Scientist: How does an antibody grip a surface that mixes charges of both signs with small patches of exposed carbon? That is the problem posed by this site on a DUF91 domain-containing protein from Cylindrospermopsis.

The target sequence is: MLFDYLLLSGCLLPNRYSYSENGVKIELQRQSGELILLFHIDDQSNRDCKFRRVLELDNQGMKMCDLIVFYAKDSTRNICFIELKGRDIETAIQQINNTYKYFHAKLNQSNACNLVPEVNTKACIVSRACVPIKPLDSYTSYKELKYNFGKENISISKSSSLDRFLRGLNYEPKGKKNRK

The starting antibody Fv is: VH: DVQLQESGPSLVKPSQTLSLTCSVTGDSIFRDMWSWIRKFPGNRLEYMGYVFDEEGAIYNPSLKSRISITRDTSKNQYYLDLNSVTTEDTATYYCANYNLEYWGQGTLVTVSA VL: DIVLTQSPATLSVTPGNSVSLSCRASQSVRDGLHWYQQKSHESPRLLIKYADDLESGIPSRFSGSGSGTDFTLSINSVETEDFGMYFCQQIQSEPLTFGGGTKLEIK

A model of the two together, with the target as the first chain:
């Protein structure tokens, strides 16, 4: 089972609610009644993490996102594919799309269980540097990302509001909203 | 540049298994997922399914009891097996990548006694 | 299964004129609709992804529009190499399905 491998693999970061790489950071503040599991799935130095092999992404040069976060509270189940990127938003999009493509194929192979609540899938890119040089809709890979996740389930920003995004509270102060 | 080539018999008898091979050049097949599509007389296209690991595949439900799609990364090939064929399986069979960007030339398979 | 209905089945046009080909889905496919061209004795060729995204190497006289259930492929100033079959395909729901095609032929 795909989720058995994710949960039982060495990719889980136990008791961790933050992660940083190359000056890009996510922080999660867990609230009462929430389950948050953080998985670092693209750590080549972590030989205990076998999730890359489960997704058939263990070969050199295969694109994969940095993290998966599983969020649960009450009946809500969200799984978020996360890339922490210094500057190259299109590469980050491609890494998420490729990880999702294989993840989704594995789920479909299992003939979806009717007894499990529907899991909502989300994508998050946290970028240090970036205002994209051209509009996101001009990238073919972004059109694919929107198709895979739905624009309400995508977050691309210089700073992370990941905890609100995971909760489905995709609120921004009045004015500029970069939700696509 | 990625190229695909179908190979296999052009004539198969009813009740037998239709077996086709797709040979891929220009990239390694582990870098993508790979599809089979067929075109019936009268220009109707049917998506048959795709393979994403050596034994992992997703099939069109209309074919699920009869179809097998497998791959062999060491040969850079993937395969179609369609069991218990009838004359209604006469079609041109295409291999293609998952996103249907690259197609083989197609091979006509006729099912007749 | 999602049924894609293409119209017209055959479209006769004089080179230089513009045409529009229709594809209607039995239920929403959002933007998950692709267009293919197939000429005689050739394999299908991808033209348009995600309703309106022109594939690299495809002439700019081709364009796509639509969302949800109603989609259009437009060809401005049809050239002689454009004659052949045109198919739409949805990727919203498995099994993936194709439309019945529109034959574009010389008038």
């Amino acid at each position: 089972m795909l989720f058995d491998y994710l949960l039982l693999s060495g990719c889980l970061l136990p008791n961790r609610y933050s992660y940083s790489e190359n000056g890009v950071k996510i922080e999660l503040q867990r609230q009462s009644g929430e389950l948050i599991l953080l998985f670092h799935i693209d750590d080549q130095s972590n030989r205990d993490c076998k999730f890359r092999r489960v997704l058939e992404l263990d070969n050199q040069g295969m694109k994969m996102c940095d993290l998966i976060v599983f969020y649960a509270k009450d009946s809500t189940r969200n799984i978020c594919f996360i890339e922490l990127k210094g500057r190259d938003i299109e590469t980050a999009i491609q890494q998420i799309n490729n990880t999702y493509k294989y993840f989704h194929a594995k789920l479909n192979q299992s003939n979806a269980c009717n007894l499990v609540p529907e899991v909502n899938t989300k994508a998050c890119i946290v970028s240090r540097a970036c205002v994209p040089i051209k509009p996101l809709d001009s990238y073919t890979s972004y059109k694919e990302l929107k198709y895979n996740f739905g624009k309400e389930n995508i977050s691309i920003s210089k700073s992370s509001s990941l905890d609100r995004f995971l909760r489905g509270l995709n609120y921004e102060p009045k004015g500029k909203k970069n939700r696509k | 540049d990625v190229q695909l080539q179908e190979s296999g018999p052009s004539l198969v008898k009813p009740s037998q298994t239709l077996s086709l091979t797709c040979s891929v050049t220009g990239d390694s097949i582990f870098r993508d997922m790979w599809s089979w599509i067929r075109k019936f007389p009268g220009n109707r296209l049917e998506y048959m399914g795709y393979v994403f690991d050596e034994e992992g595949a997703i099939y069109n439900p209309s074919l699920k009891s009869r179809i097998s799609i497998t791959r062999d990364t060491s040969k850079n090939q993937y395969y179609l097996d369609l069991n218990s064929v009838t004359t209604e399986d006469t079609a041109t069979y295409y291999c293609a990548n998952y996103n249907l960007e690259y197609w083989g030339q197609g091979t006509l398979v006729t099912v007749s006694a | 299964d999602i049924v894609l209905t293409q119209s017209p089945a055959t479209l006769s046009v004089t080179p230089g004129n513009s045409v529009s080909l229709s594809c209607r889905a039995s239920q929403s496919v959002r933007d998950g609709l692709h267009w293919y061209q197939q000429k005689s004795h050739e394999s299908p060729r991808l033209l348009i992804k995600y309703a309106d995204d022109l594939e690299s190497g495809i002439p700019s006289r081709f364009s796509g529009s639509g969302s949800g259930t109603d989609f259009t492929l437009s060809i401005n100033s049809v050239e002689t190499e454009d004659f052949g079959m045109y198919f739409c395909q949805q990727i919203q729901s498995e099994p993936l399905t194709f439309g019945g095609g529109t034959k574009l032929e010389i008038k």

Colleague: The site spans helices and a loop, with lysines and glutamates set among tyrosines. All the structures and binding effects we discuss are computed predictions, not measurements. Residues are numbered sequentially along each chain, not by an antibody scheme.

Scientist: Call the best design so far the parent sequence. What happens in the first trial, with heavy-chain L100G and light-chain Q92D?

Colleague: L100 in CDR-H3 has no lasting target contact, while Q92 in CDR-L3 hydrogen-bonds to target Y147 through both backbone and side chain. By the model, the variant is less likely to bind. D92 keeps only the side-chain bond, and heavy-chain Y98 stops touching target K101. Glycine may loosen CDR-H3, but either mutation could be responsible.

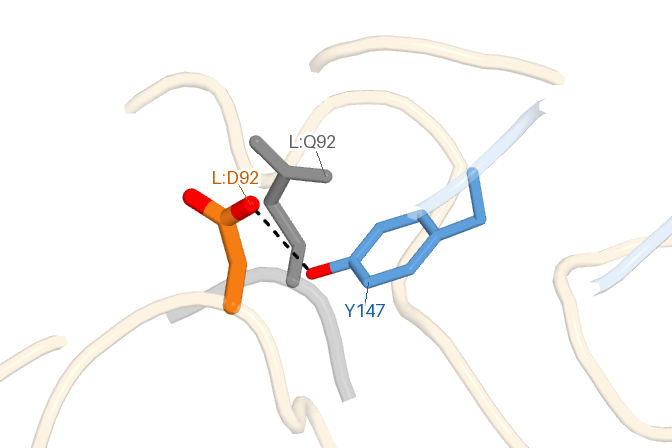
Light-chain Q92D beside target Y147, with the old side chain gray, the new one orange and the target blue. Throughout, dashed lines are the polar contacts of just the one model drawn; the description keeps to bonds found in a majority of the models.

Scientist: What about heavy-chain F30Q with heavy-chain Y50W?

Colleague: F30 in CDR-H1 rests against target loop residues N59 and M62, and Y50 in CDR-H2 grazes target A105 and N108. The model makes this pair far less likely to bind. No reliable complex emerges, so contacts cannot explain why, though tryptophan might crowd the helix.

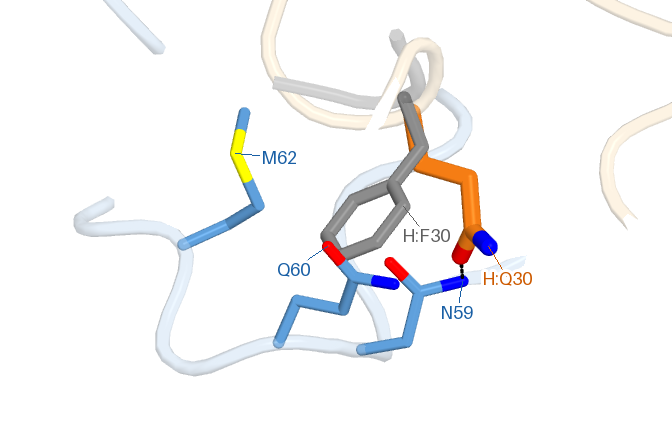
Heavy-chain F30Q with target N59, Q60 and M62.

Scientist: And heavy-chain D53T alone?

Colleague: D53 in CDR-H2 forms a salt bridge with target K106, but also lies against the negatively charged target E56. Binding becomes more likely in the model, and this is now the parent sequence. T53 gives up the salt bridge, stays against E56 and hydrogen-bonds to it. Replacing repulsion with a neutral hydroxyl donor apparently outweighs the lost charge pair.

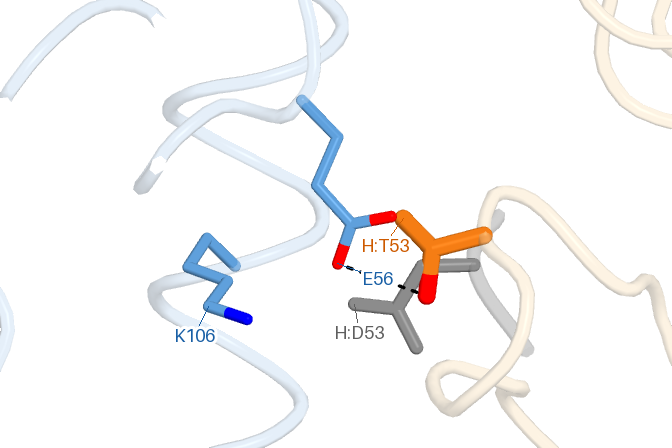
Heavy-chain D53T with target E56 and K106.

Scientist: How does heavy-chain M33Y fare alongside light-chain R30G and I91H?

Colleague: M33 in CDR-H1 nestles against target K101, Y102 and A105. R30 in CDR-L1 and I91 in CDR-L3 both touch target Y147, and R30 also hydrogen-bonds to its backbone. This variant is far less likely to bind, by the model, and cannot be placed with confidence. Disturbing both patches together may be too much, but no single mutation can be blamed.

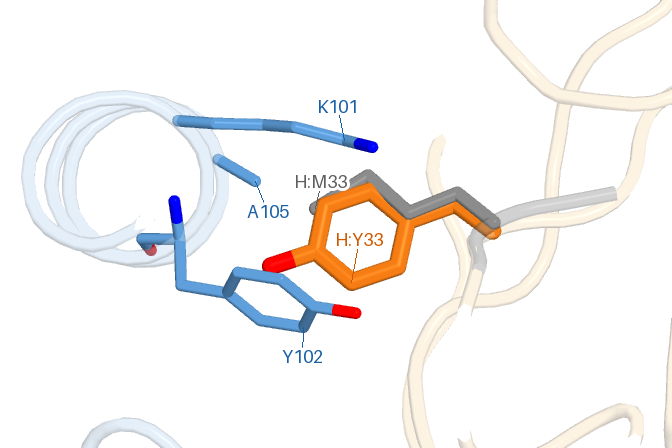
Heavy-chain M33Y, overlaid on the parent's pose, with target K101, Y102 and A105.

Scientist: Suppose the light chain takes D31T and I91G.

Colleague: D31 in CDR-L1 only brushes target Y147, whereas I91 presses against it. The model rates the result less likely to bind. T31 remains marginal, and G91 makes a backbone hydrogen bond to Y147. Light-chain Q92 gains packing against that tyrosine while light-chain R30 loses it. The new contacts probably fail to replace the cover that isoleucine and arginine provide.

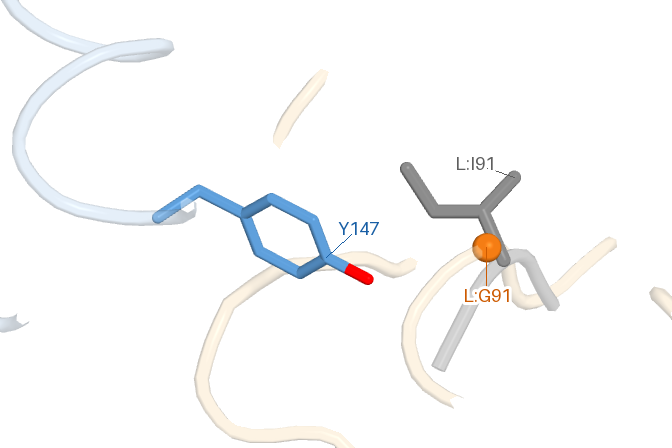
Light-chain I91G with target Y147.

Scientist: What does light-chain Y50K do?

Colleague: This CDR-L2 tyrosine lies against target E144 and Y147. With lysine, modelled binding is far less likely, and there is no dependable pose. Although lysine could in principle pair with E144, this helix seems to need the broad face of a ring more than a flexible positive charge.

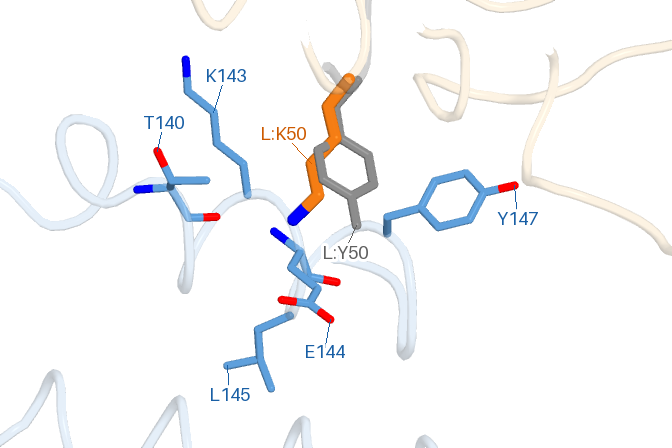
Light-chain Y50K, overlaid on the parent's pose, with target T140, K143, E144, L145 and Y147.

Scientist: Now take heavy-chain F30T and E55G.

Colleague: F30 contacts target N59 and M62, and the backbone of E55 in CDR-H2 hydrogen-bonds to target Q109. The pair is more likely to bind, by the model, so both join the parent sequence. T30 makes a backbone hydrogen bond to N59, while G55 has no persistent contact. Heavy-chain R31 now bonds to the backbone of target Q60, and target E56 gains packing from heavy-chain F52 and a bond from the heavy-chain T53 backbone. Light-chain D53 loses its bond to target T140. Smaller residues may let the heavy chain settle against the target loop, though their effects are not separated.

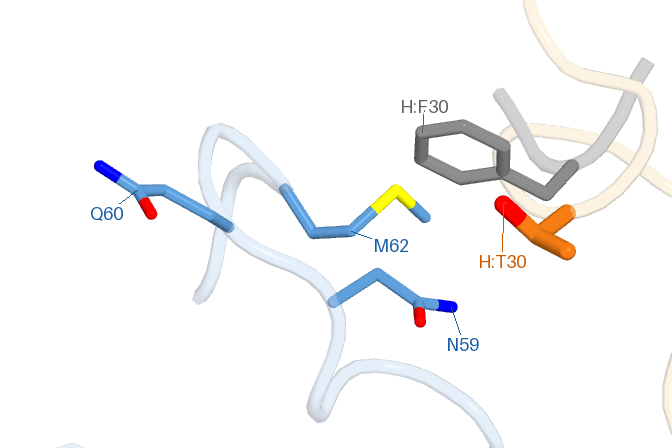
Heavy-chain F30T with target N59, Q60 and M62.

Scientist: What comes of heavy-chain T53H and Y98L?

Colleague: T53 touches target E56 and hydrogen-bonds to it through backbone and side chain, and Y98 in CDR-H3 leans on target K101. Here the model finds binding far less likely and offers no trustworthy arrangement. Histidine may not fit threonine's space, or leucine may be a poor substitute for the ring.

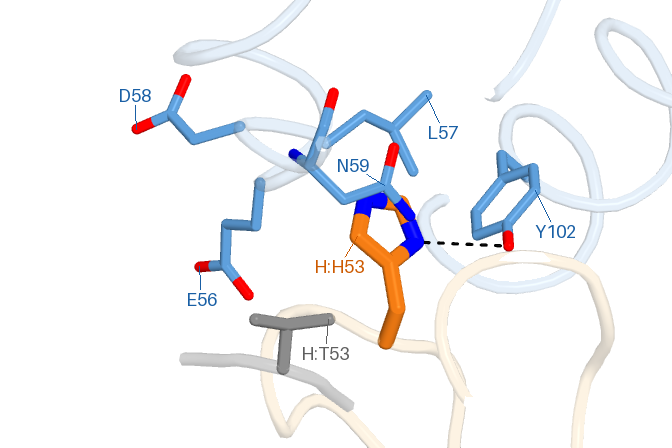
Heavy-chain T53H with target E56, L57, D58, N59 and Y102.

Scientist: And heavy-chain M33F by itself?

Colleague: M33 sits against target K101, Y102 and A105. Phenylalanine leaves the design less likely to bind, according to the model. It touches the same residues, and hydrogen bonds appear elsewhere to target Q109, T140 and Y147. However, heavy-chain T30 loses its bond to target N59, and heavy-chain R31 lets go of target Q60 and M62. The rigid ring plausibly shifts CDR-H1 off the loop, whereas methionine can bend to fit.

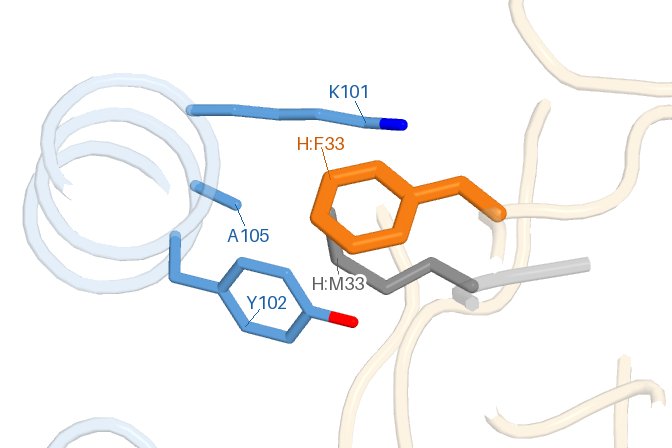
Heavy-chain M33F with target K101, Y102 and A105.

Scientist: How about heavy-chain R31N with light-chain D53F?

Colleague: R31 bonds to the backbone of target Q60 and touches target M62, while D53 in CDR-L2 contacts target K143. By the model, the variant is about as likely to bind, and the parent sequence stays. N31 only skims target M62 and Y102, but F53 spreads over target S138, Y139, T140 and K143, and light-chain Y50 also reaches K143. A gain on one chain may cancel a loss on the other.

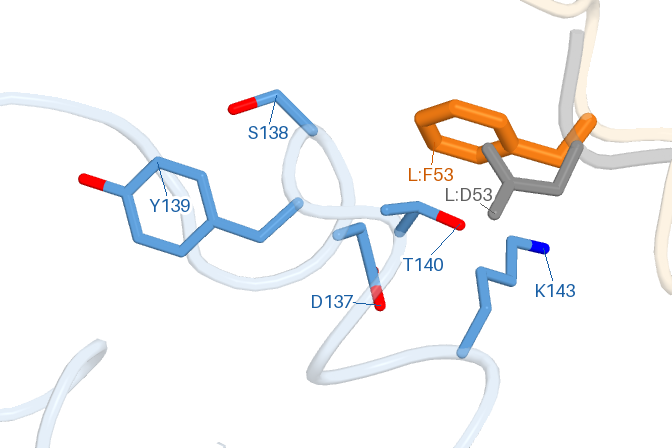
Light-chain D53F with target D137, S138, Y139, T140 and K143.

Scientist: What is the effect of light-chain G32K?

Colleague: G32 in CDR-L1 makes only glancing contact with target Y147. The mutant comes out far less likely to bind in the model, with no credible pose. Glycine probably leaves room for the tyrosine that a long, charged side chain would take away.

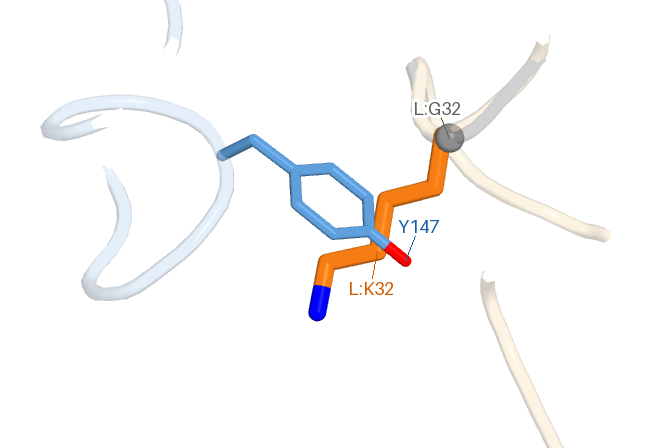
Light-chain G32K, overlaid on the parent's pose, with target Y147.

Scientist: Consider heavy-chain I58V with light-chain D31E and E94T.

Colleague: I58 in CDR-H2 meets target N108 and Q109. D31 grazes target Y147, and E94 in CDR-L3 grazes N108. Together the mutations make binding more likely, by the model, and all enter the parent sequence. V58 keeps only Q109, while E31 and T94 stay peripheral. Heavy-chain Y50 gains a hydrogen bond to the backbone of target A105, and heavy-chain Y98 now touches that alanine. Trimming near N108 may let the helix approach, but no mutation earns the credit alone.

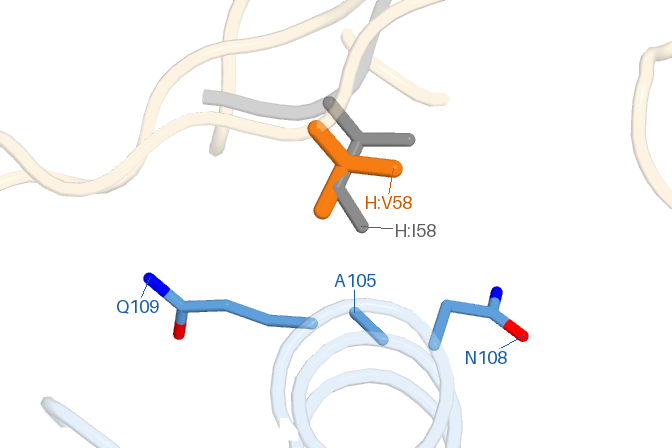
Heavy-chain I58V with target A105, N108 and Q109.

Scientist: Where do heavy-chain R31A and Y98T lead?

Colleague: R31 now bonds to the backbones of target Q60 and G61 and lies along G61 and M62. Y98 covers target K101 and A105. The model judges this variant far less likely to bind. A31 scarcely reaches target M62 and Y102, and T98 holds no stable contact. Heavy-chain T30, Y50 and T53 also lose hydrogen bonds, although light-chain Q92 gains one to target Y147. Shortening both side chains seems to undermine the wider heavy-chain interface.

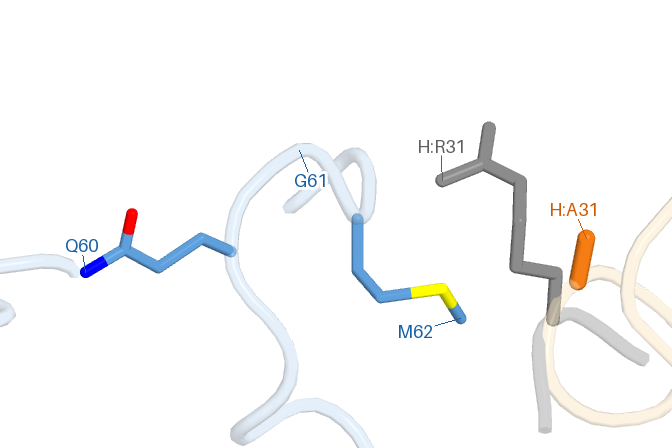
Heavy-chain R31A with target Q60, G61 and M62.

Scientist: And heavy-chain V58I and Y98P with light-chain D53Q?

Colleague: V58 touches target Q109, Y98 meets target K101 and A105, and D53 contacts target K143. Binding is far less likely, by the model, and the pose is unresolved. Since earlier parents accommodate I58, proline is a likelier suspect: it removes the ring and constrains the backbone. This trial does not isolate it, however.

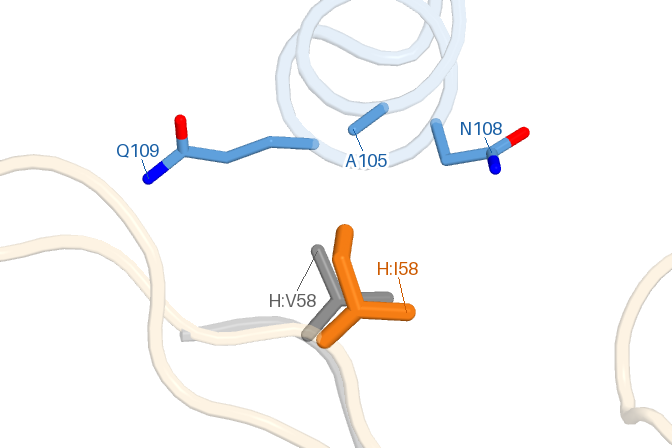
Heavy-chain V58I, overlaid on the parent's pose, with target A105, N108 and Q109.

Scientist: Which design is best overall?

Colleague: The one carrying heavy-chain F30T, D53T, E55G and I58V with light-chain D31E and E94T. By the model, it is far more likely to bind than the start, and its interface is confidently predicted.

Its sequence is: VH: DVQLQESGPSLVKPSQTLSLTCSVTGDSITRDMWSWIRKFPGNRLEYMGYVFTEGGAVYNPSLKSRISITRDTSKNQYYLDLNSVTTEDTATYYCANYNLEYWGQGTLVTVSA VL: DIVLTQSPATLSVTPGNSVSLSCRASQSVREGLHWYQQKSHESPRLLIKYADDLESGIPSRFSGSGSGTDFTLSINSVETEDFGMYFCQQIQSTPLTFGGGTKLEIK

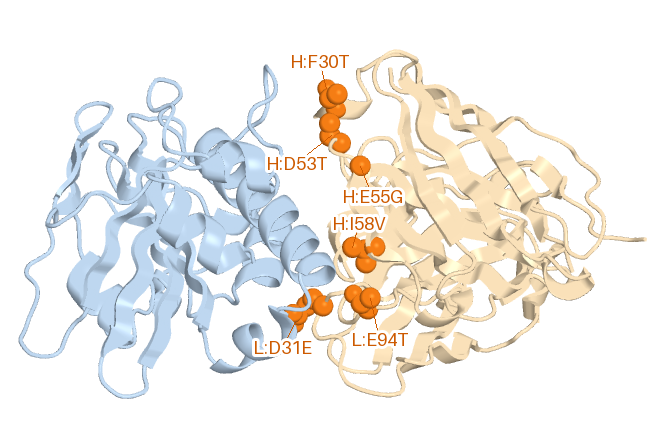
The whole final complex, with the target pale blue, the binder pale orange and side chains that differ from the start as orange spheres.

Scientist: So what does this target want from a binder?

Colleague: At the target loop, the predictions favor a small, neutral hydrogen-bonding residue at heavy-chain 53 beside target E56, with heavy-chain T30 and R31 bonding along target N59 to G61. Against the target helix from K101 to Q109, they favor flexible methionine at heavy-chain 33, accompanied by heavy-chain aromatics at 50, 52 and 98 and compact V58. Around target Y147, they favor light-chain Y50's ring and tiny G32, supported by light-chain R30, I91 and Q92. Salt bridges from heavy-chain D32 to target K101 and light-chain D52 to target K143 are retained but untested.

Single mutations argue against aspartate at heavy-chain 53, phenylalanine at heavy-chain 33 and lysine at light-chain 32 or 50. The predictions also favor keeping heavy-chain Y98 and light-chain I91, though that evidence comes only from combined mutations.